# Mutating an antibody Fv against a DUF3630 family protein

Target, a DUF3630 family protein from Gammaproteobacteria: MTRSVTGRLKEDPKVIVERLVRLADKHDVEFEGDSEKGYAKGKGFHVEYLVVGESCTLTVTKKPLLIPWSLVESQLEKLFND

Starting Fv: VH: EVQLVESGGGLVQPGGSLRLSCAASGFDISNYKMHWVRQAPGKGLEWVAYIRPRSGKTYYADSVKGRFTISADTSKNTAYLQMNSLRAEDTAVYYCARMDLFSSETLSSEAYWGQGTLVTVSS VL: DIQMTQSPSSLSASVGDRVTITCRASQSIDDDLAWYQQKPGKAPKLLIYSATRLQSGVPSRFSGSRSGTDFTLTISSLQPEDFATYYCQQYYTGGPWTFGQGTKVEIK

The predicted pose of the binder on its target:
Amino acid sequence: MTRSVTGRLKEDPKVIVERLVRLADKHDVEFEGDSEKGYAKGKGFHVEYLVVGESCTLTVTKKPLLIPWSLVESQLEKLFND
Amino acid sequence: EVQLVESGGGLVQPGGSLRLSCAASGFDISNYKMHWVRQAPGKGLEWVAYIRPRSGKTYYADSVKGRFTISADTSKNTAYLQMNSLRAEDTAVYYCARMDLFSSETLSSEAYWGQGTLVTVSS
Amino acid sequence: DIQMTQSPSSLSASVGDRVTITCRASQSIDDDLAWYQQKPGKAPKLLIYSATRLQSGVPSRFSGSRSGTDFTLTISSLQPEDFATYYCQQYYTGGPWTFGQGTKVEIK
Repeated sequence: MTRSVTGRLKEDPKVIVERLVRLADKHDVEFEGDSEKGYAKGKGFHVEYLVVGESCTLTVTKKPLLIPWSLVESQLEKLFND
Repeated sequence: EVQLVESGGGLVQPGGSLRLSCAASGFDISNYKMHWVRQAPGKGLEWVAYIRPRSGKTYYADSVKGRFTISADTSKNTAYLQMNSLRAEDTAVYYCARMDLFSSETLSSEAYWGQGTLVTVSS
Repeated sequence: DIQMTQSPSSLSASVGDRVTITCRASQSIDDDLAWYQQKPGKAPKLLIYSATRLQSGVPSRFSGSRSGTDFTLTISSLQPEDFATYYCQQYYTGGPWTFGQGTKVEIK
């Protein structure tokens, strides 16, 4: 079971990736990828991303059992909205 | 085009040392795990180590832990495997690899391997 | 470390046969399993990822399946070019990756 959200990037993907690598290392989250695609795994989550132009799709392929999908989807949507 | 080229293999005595290099082109290694995988003659594949070059985090197979060190120089786009205290059972072809393995239907997985470099540990 | 037990170690089959190769993980790895084909003197080629997903350009006679920690690669109708050694490989998060010991498929 997976859920995806697509939104528009606000920053250069290269800058976002470098920020994510630092954040992932700080929180012991496995992160791999470049400005086009990649993944993050940790804390019971597995999230993959794909960038096409200014569009980014985040796909959650795994979540902790006790966290509802509705919460996951709302948090993903917030990443693209203020 | 993604390419990986290994070098540095050769003949070495037991207890000796050798450093392998993996020169990458077509991508920035700082964004990916870089792997070493070895294959002894007539035997199966054995994963050896990987590094996340940007953070410097490393992982090793138990069989090489304490003897091998994986490293990366992102300014040269090159990964290395320093092999110390070599043993006869370390004799193998050593592959460098980038393995982009995903789970979702929206991403394609890819595996990129070098040609391999032979390390022979013999008296 | 997660152990991958692959069987059989070798098999002989005729063109057109259905071939089945299995791997068992020593613990849950979700669907984080890949299958590779390797021919002599060549680097491995990715066939299947995420246990069941066929890599682009791989013939549809190859398929993968999962039941718990048991994973299967099936070749529905063996072709002459399928003579090779096959490996499973787990890529579960948070630790070392491991390969199964391999299955050599020989054409009679």

The site spanned a helix bearing Val21 and strands rich in charged residues, including Glu30, Glu32, Lys37, Glu48 and Lys62, with Asp34 in a loop. Binder residues carry H: or L: for the heavy or light chain, target residues have no prefix, and numbering runs sequentially along each chain.

All structures and binding effects here were computed, and none were measured. Each variant was made from the incumbent, the best design so far, and compared with it.

## H:Phe102Asp and H:Leu107Phe

Aspartate replaced H:Phe102, which lay against Lys37, Gly38, Tyr39 and Glu48, and phenylalanine replaced H:Leu107, which touched Glu48 and Leu50. These CDR-H3 mutations made the predicted interaction weaker. No reliable pose emerged, but trading a ring for an acid beside Glu48 may have been costly.

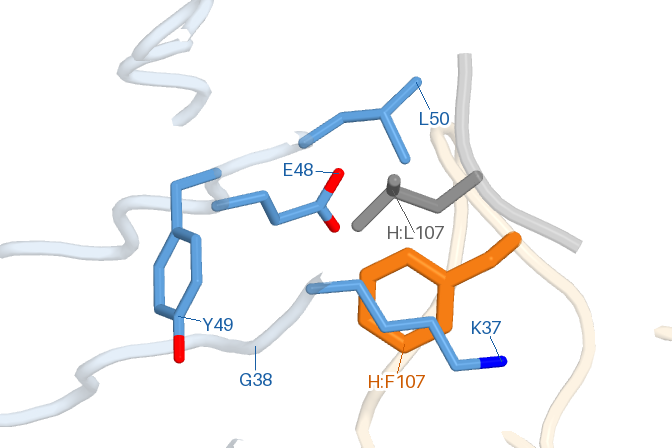
Phenylalanine in place of H:Leu107 near Glu48 and Leu50, with the old side chain gray, the new orange and target residues blue. Throughout, dashed lines are the polar contacts of just the one model drawn; the description keeps to bonds found in a majority of the models.

## H:Arg52Asn and H:Phe102Gln

Asparagine replaced H:Arg52, a CDR-H2 residue resting on Glu30, and glutamine replaced H:Phe102. What followed for predicted binding was impairment. The pose was uncertain, though even a neutral polar side chain might pack less well than the ring.

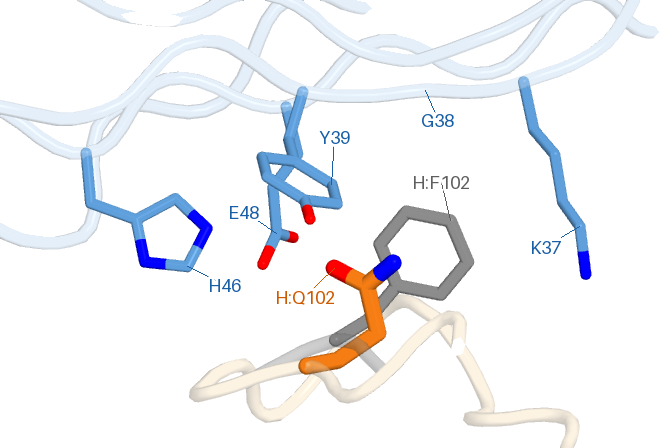
Glutamine in place of H:Phe102, near Lys37, Tyr39 and Glu48.

## H:Lys57Thr and L:Asp32Ser

Threonine replaced H:Lys57 in CDR-H2 and serine replaced L:Asp32 in CDR-L1, the salt-bridge partners of Asp28 and Lys41 respectively. The modelled complex appeared less stable than the incumbent. Its geometry was unresolved, but removing two complementary charges was a plausible cause.

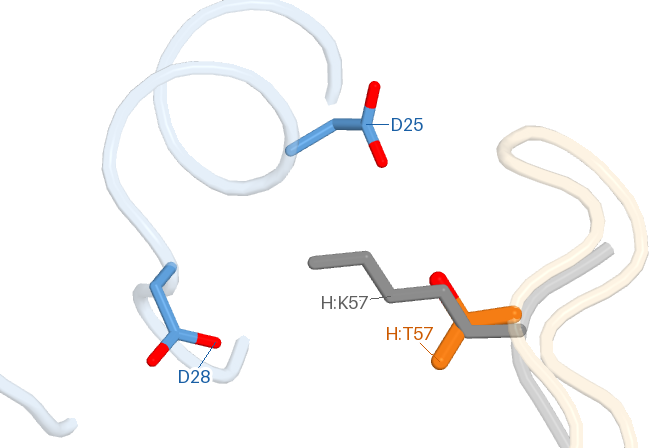
Threonine in place of H:Lys57, near Asp25 and Asp28.

## H:Lys33Arg and L:Thr93Asn

Arginine replaced H:Lys33 in CDR-H1, which engaged Glu30, Glu32 and Tyr39. Asparagine replaced L:Thr93 in CDR-L3, which hydrogen-bonded to Glu30 and touched Lys41. The pair weakened predicted binding, and no dependable pose showed why.

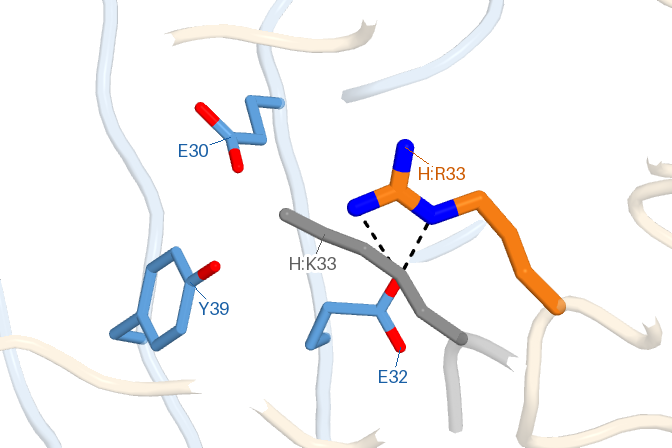
Arginine in place of H:Lys33, near Glu30, Glu32 and Tyr39.

## H:Asn31Glu and H:Met99Phe

Glutamate replaced H:Asn31 in CDR-H1, which touched Gly33 and Asp34, and phenylalanine replaced H:Met99 in CDR-H3, which had no steady target contact. Predicted affinity exceeded the incumbent's, and both were carried forward.

H:Glu31 kept a backbone hydrogen bond to Gly33 but brought like charge near Asp34, while H:Phe99 stayed off the target. The gain may have been indirect, since H:Asp100 acquired a salt bridge with Lys37.

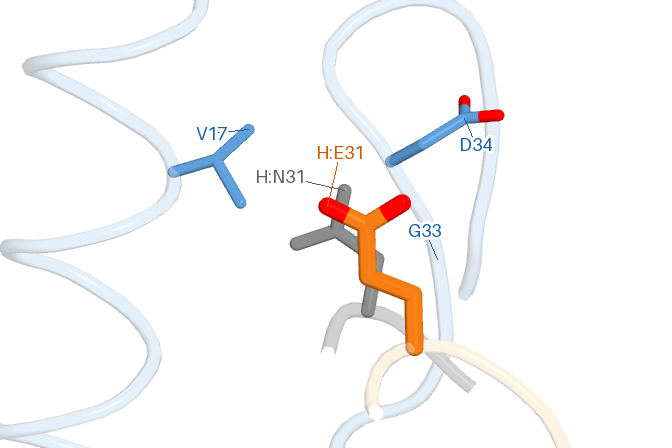
Glutamate in place of H:Asn31, near Gly33 and Asp34.

## H:Tyr32Asn and H:Ser104Phe

Asparagine replaced H:Tyr32 in CDR-H1, which touched Glu32 and hydrogen-bonded to Asp34. Phenylalanine replaced H:Ser104 in CDR-H3, which bonded to Glu48 through backbone and side chain. The predicted interaction became much weaker, with no trustworthy pose. Lost reach at H:32 or bulk replacing a hydroxyl at H:104 could have contributed.

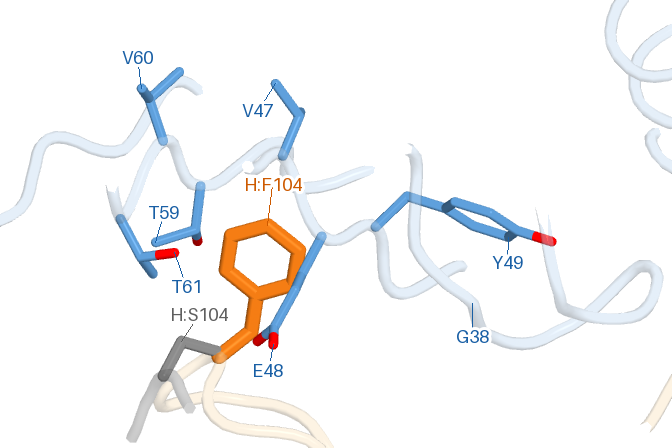
Phenylalanine in place of H:Ser104, overlaid on the earlier pose near Glu48 and Thr59.

## H:Tyr32Arg and L:Thr93Asp

Arginine replaced H:Tyr32 beside Asp34, and aspartate replaced L:Thr93 beside Glu30 and Lys41. There was essentially no net effect on predicted binding, and the incumbent stayed. H:Arg32 formed a salt bridge with Asp34, and L:Asp93 with Lys62. Losing the bridges from H:Lys33 to Glu32 and H:Arg52 to Glu30 perhaps offset them.

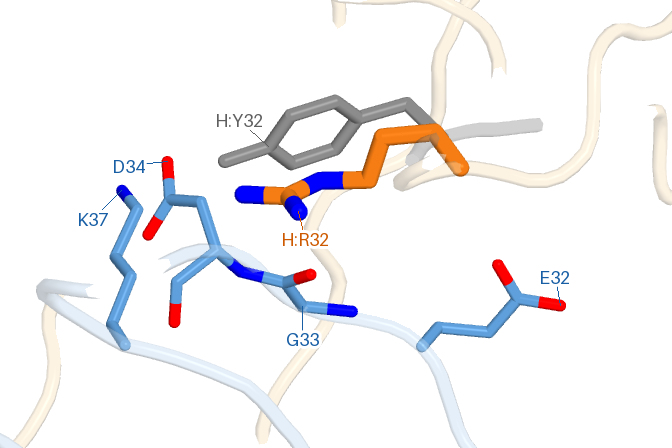
Arginine in place of H:Tyr32, near Gly33 and Asp34.

## H:Lys57His and H:Phe102Leu

Histidine replaced H:Lys57, by then paired with Glu30, and leucine replaced H:Phe102, which rested on Lys37, Gly38 and Glu48. The modelled complex appeared far less stable and could not be placed reliably. Histidine is mostly uncharged and leucine lacks a flat face, so either might have mattered.

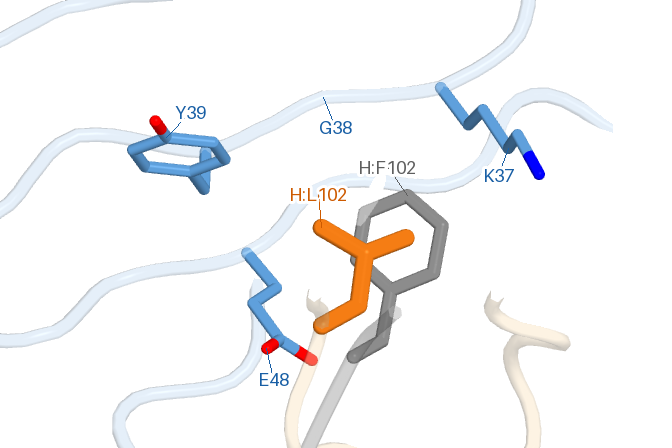
Leucine in place of H:Phe102, near Lys37, Gly38 and Glu48.

## H:Tyr32Ala and H:Ser103Gly

Alanine replaced H:Tyr32, the partner of Asp34, and glycine replaced H:Ser103, which touched Thr61 and bonded to Glu48 through its backbone. These mutations greatly weakened predicted binding, leaving the pose in doubt. Alanine cannot donate a side-chain hydrogen bond as tyrosine and arginine can, and glycine may have loosened CDR-H3.

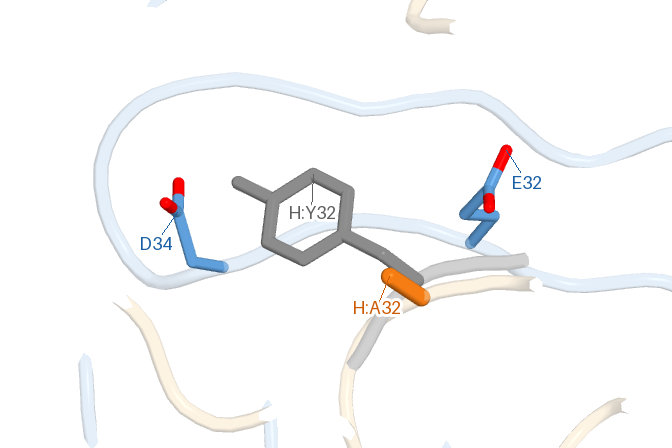
Alanine in place of H:Tyr32, overlaid on the earlier pose near Glu32 and Asp34.

## H:Asp100Tyr and L:Thr93Glu

Tyrosine replaced H:Asp100, the CDR-H3 partner of Lys37, and glutamate replaced L:Thr93, which contacted Glu30 and Lys41. Predicted affinity far exceeded the incumbent's, and both were kept.

H:Tyr100 lay across Glu32, Gly33, Asp34 and Lys37, hydrogen-bonding to the backbone of the last two. L:Glu93 formed a salt bridge with Lys62. Broad ring packing plausibly outweighed the lost charge pair, although neither mutation was tested alone.

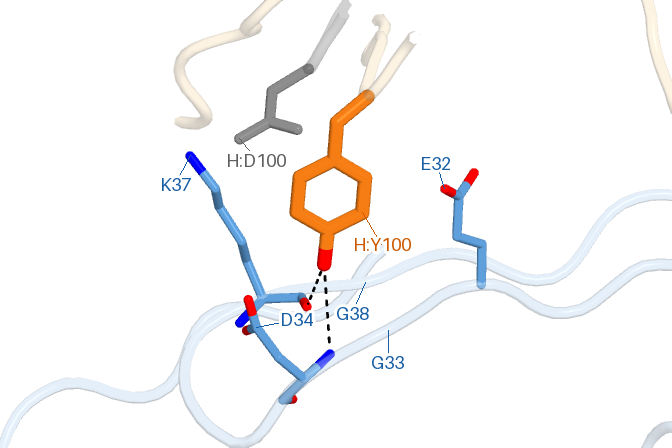
Tyrosine in place of H:Asp100, near Glu32, Gly33, Asp34 and Lys37.

## H:Arg54Tyr and H:Phe99Tyr

Tyrosine replaced both H:Arg54, which rested on Val21 from CDR-H2, and H:Phe99, which grazed Glu32. The predicted interaction became much weaker.

H:Tyr54 spread over Val17, Glu18 and Val21, while H:Tyr99 still only brushed Glu32. However, H:Lys33 lost its bond to Glu32 and H:Tyr100 its bond to Lys37, suggesting that added helix contact came at the expense of central contacts.

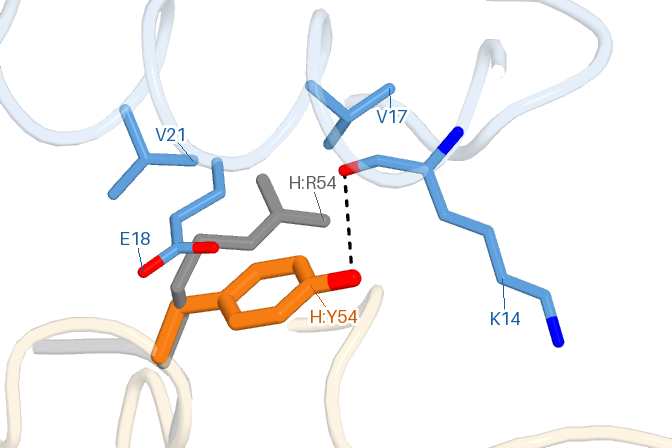
Tyrosine in place of H:Arg54 near Val17, Glu18 and Val21, with the old binder overlaid on the new pose.

## H:Lys33Arg and H:Tyr100Glu

Arginine replaced H:Lys33, which held Glu30 and Glu32, and glutamate replaced H:Tyr100, which covered the Asp34 loop. Predicted binding was impaired.

H:Arg33 kept the salt bridge and backbone bond but packed less. H:Glu100 paired with Lys37, while H:Ser108 and H:Glu110 lost their bonds to it. Again, a charge pair seemed a poor substitute for the ring.

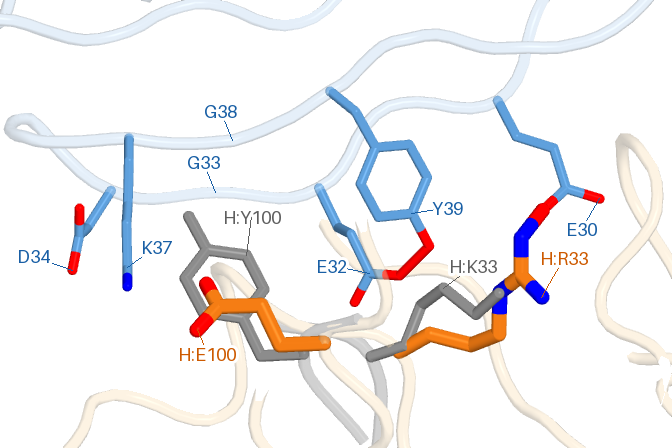
Arginine in place of H:Lys33 and glutamate in place of H:Tyr100, near Glu30, Glu32 and Lys37.

## H:Arg54Lys

With lysine in place of H:Arg54, the neighbour of Val21, the modelled complex appeared about as stable as the incumbent, which was retained. Lysine only grazed Glu18, suggesting that arginine's packing had contributed little.

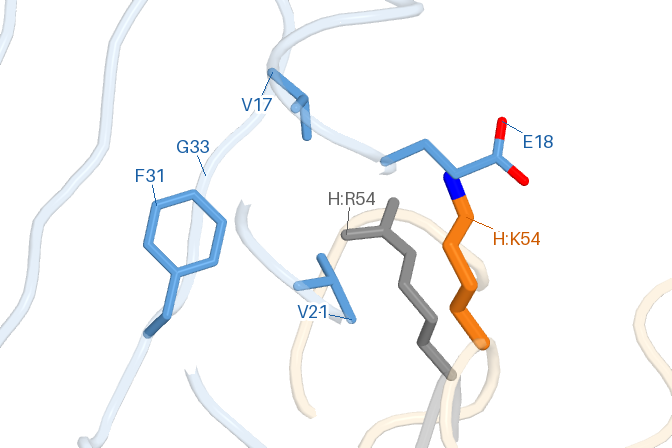
Lysine in place of H:Arg54, near Glu18 and Val21.

## H:Leu107Asp and L:Glu93Asp

Aspartate replaced both H:Leu107, which touched Lys37 and Leu50, and L:Glu93, the partner of Lys62. The pair greatly weakened predicted binding.

The binder shifted: H:Asp107 had no stable contact, L:Asp93 merely brushed Glu30, and H:Lys33 lost its bridge to Glu30. Since L:Asp93 had reached Lys62 earlier, lost hydrophobic packing at H:107 was the likelier cause.

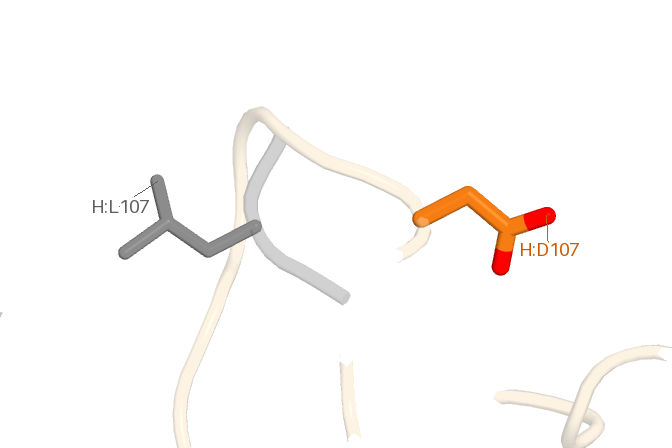
Aspartate in place of H:Leu107, with the old binder overlaid on the new pose and no target residue near enough to draw.

## H:Tyr100Thr and L:Tyr91Lys

Threonine replaced H:Tyr100 at the Asp34 loop, and lysine replaced L:Tyr91 in CDR-L3, whose backbone bonded to Lys41. Predicted affinity trailed the incumbent's by a wide margin.

L:Lys91 kept that bond, but H:Thr100 only skimmed Glu32. Losing the ring probably hurt, though positive charge near Lys41 may also have counted.

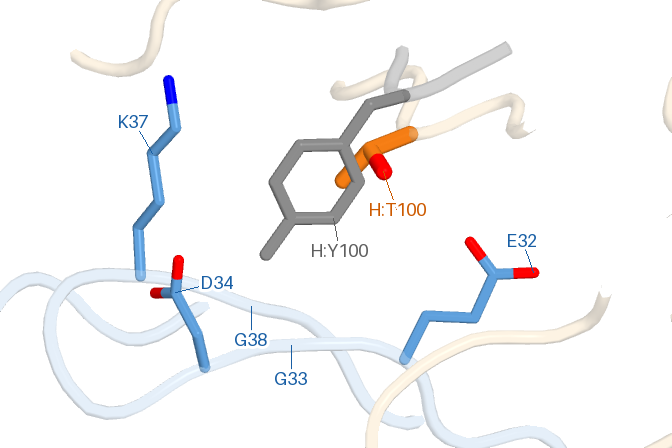
Threonine in place of H:Tyr100, near Glu32, Asp34 and Lys37.

## H:Arg54Asn

Asparagine in place of H:Arg54, beside Val21, made the predicted interaction stronger and was carried forward.

H:Asn54 still touched Val21. H:Arg52 gained a salt bridge with Asp25, H:Leu107 reached Tyr49 and L:Tyr92 reached His46, although light-chain backbone bonds to Glu30 and Lys41 were lost. A compact, neutral residue may have let the binder settle better than arginine, lysine or tyrosine did.

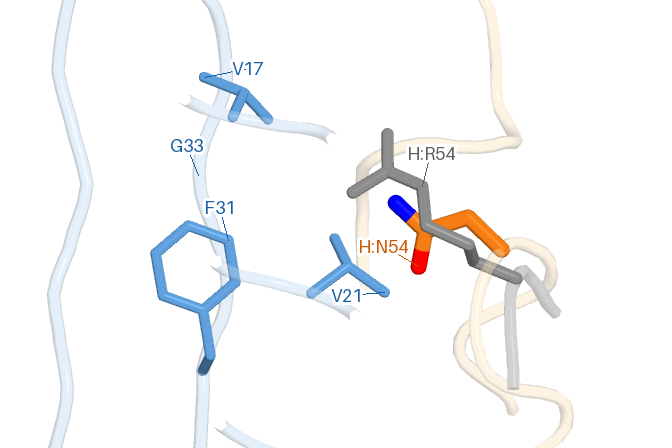
Asparagine in place of H:Arg54, near Val17 and Val21.

## H:Arg52Pro and H:Phe99Leu

Proline replaced H:Arg52, which paired with Asp25 and both touched and hydrogen-bonded to Phe31. Leucine replaced H:Phe99, which grazed Glu32. Predicted binding was severely impaired.

H:Pro52 held no steady contact, and H:Leu99 remained marginal. The binder shifted, and H:Tyr100 lost its bonds to the target backbone. Proline offers neither charge nor a hydrogen-bond donor, and may have distorted CDR-H2.

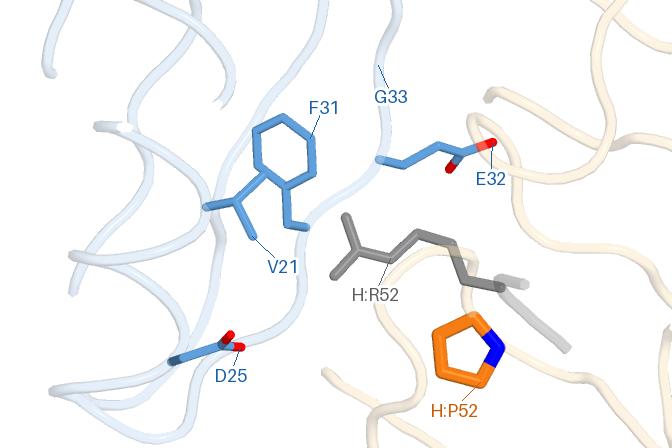
Proline in place of H:Arg52, near Asp25 and Phe31.

## The final design

The best design carried H:Glu31, H:Asn54, H:Phe99, H:Tyr100 and L:Glu93. It was predicted to bind far better than the starting Fv, with a confidently modelled interface.

Final Fv: VH: EVQLVESGGGLVQPGGSLRLSCAASGFDISEYKMHWVRQAPGKGLEWVAYIRPNSGKTYYADSVKGRFTISADTSKNTAYLQMNSLRAEDTAVYYCARFYLFSSETLSSEAYWGQGTLVTVSS VL: DIQMTQSPSSLSASVGDRVTITCRASQSIDDDLAWYQQKPGKAPKLLIYSATRLQSGVPSRFSGSRSGTDFTLTISSLQPEDFATYYCQQYYEGGPWTFGQGTKVEIK

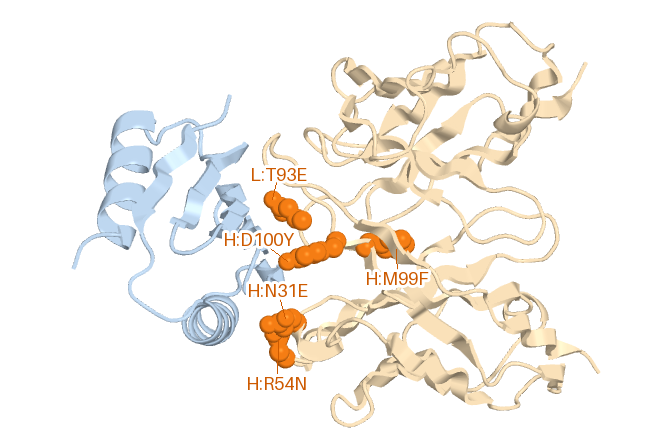
The final complex, with the target pale blue, the binder pale orange and mutated side chains as orange spheres.

## What this target wants

The predictions favored a CDR-H3 that packed broadly: tyrosine at H:100 against the Asp34 loop, phenylalanine at H:102 over Gly38 and Tyr39, and leucine at H:107 against Leu50. Serines at H:103 and H:104 hydrogen-bonded to Glu48.

Around this core, they favored complementary charge. H:Lys33 and H:Lys57 met Glu30, H:Arg52 met Asp25, and H:Glu110, L:Asp32 and L:Asp30 met Lys37, Lys41 and Lys62 respectively. L:Glu93 ended up against Lys41 and His46. H:32 suited a long hydrogen-bond donor, and H:54 a small, neutral asparagine, the only gain traced to a single mutation.

The predictions argued against removing the rings at H:100 and H:102, shortening H:32, adding bulk at H:54 or H:104, and placing aspartate at H:107 or proline at H:52. These warnings came from paired mutations, so blame for any one position remained an inference.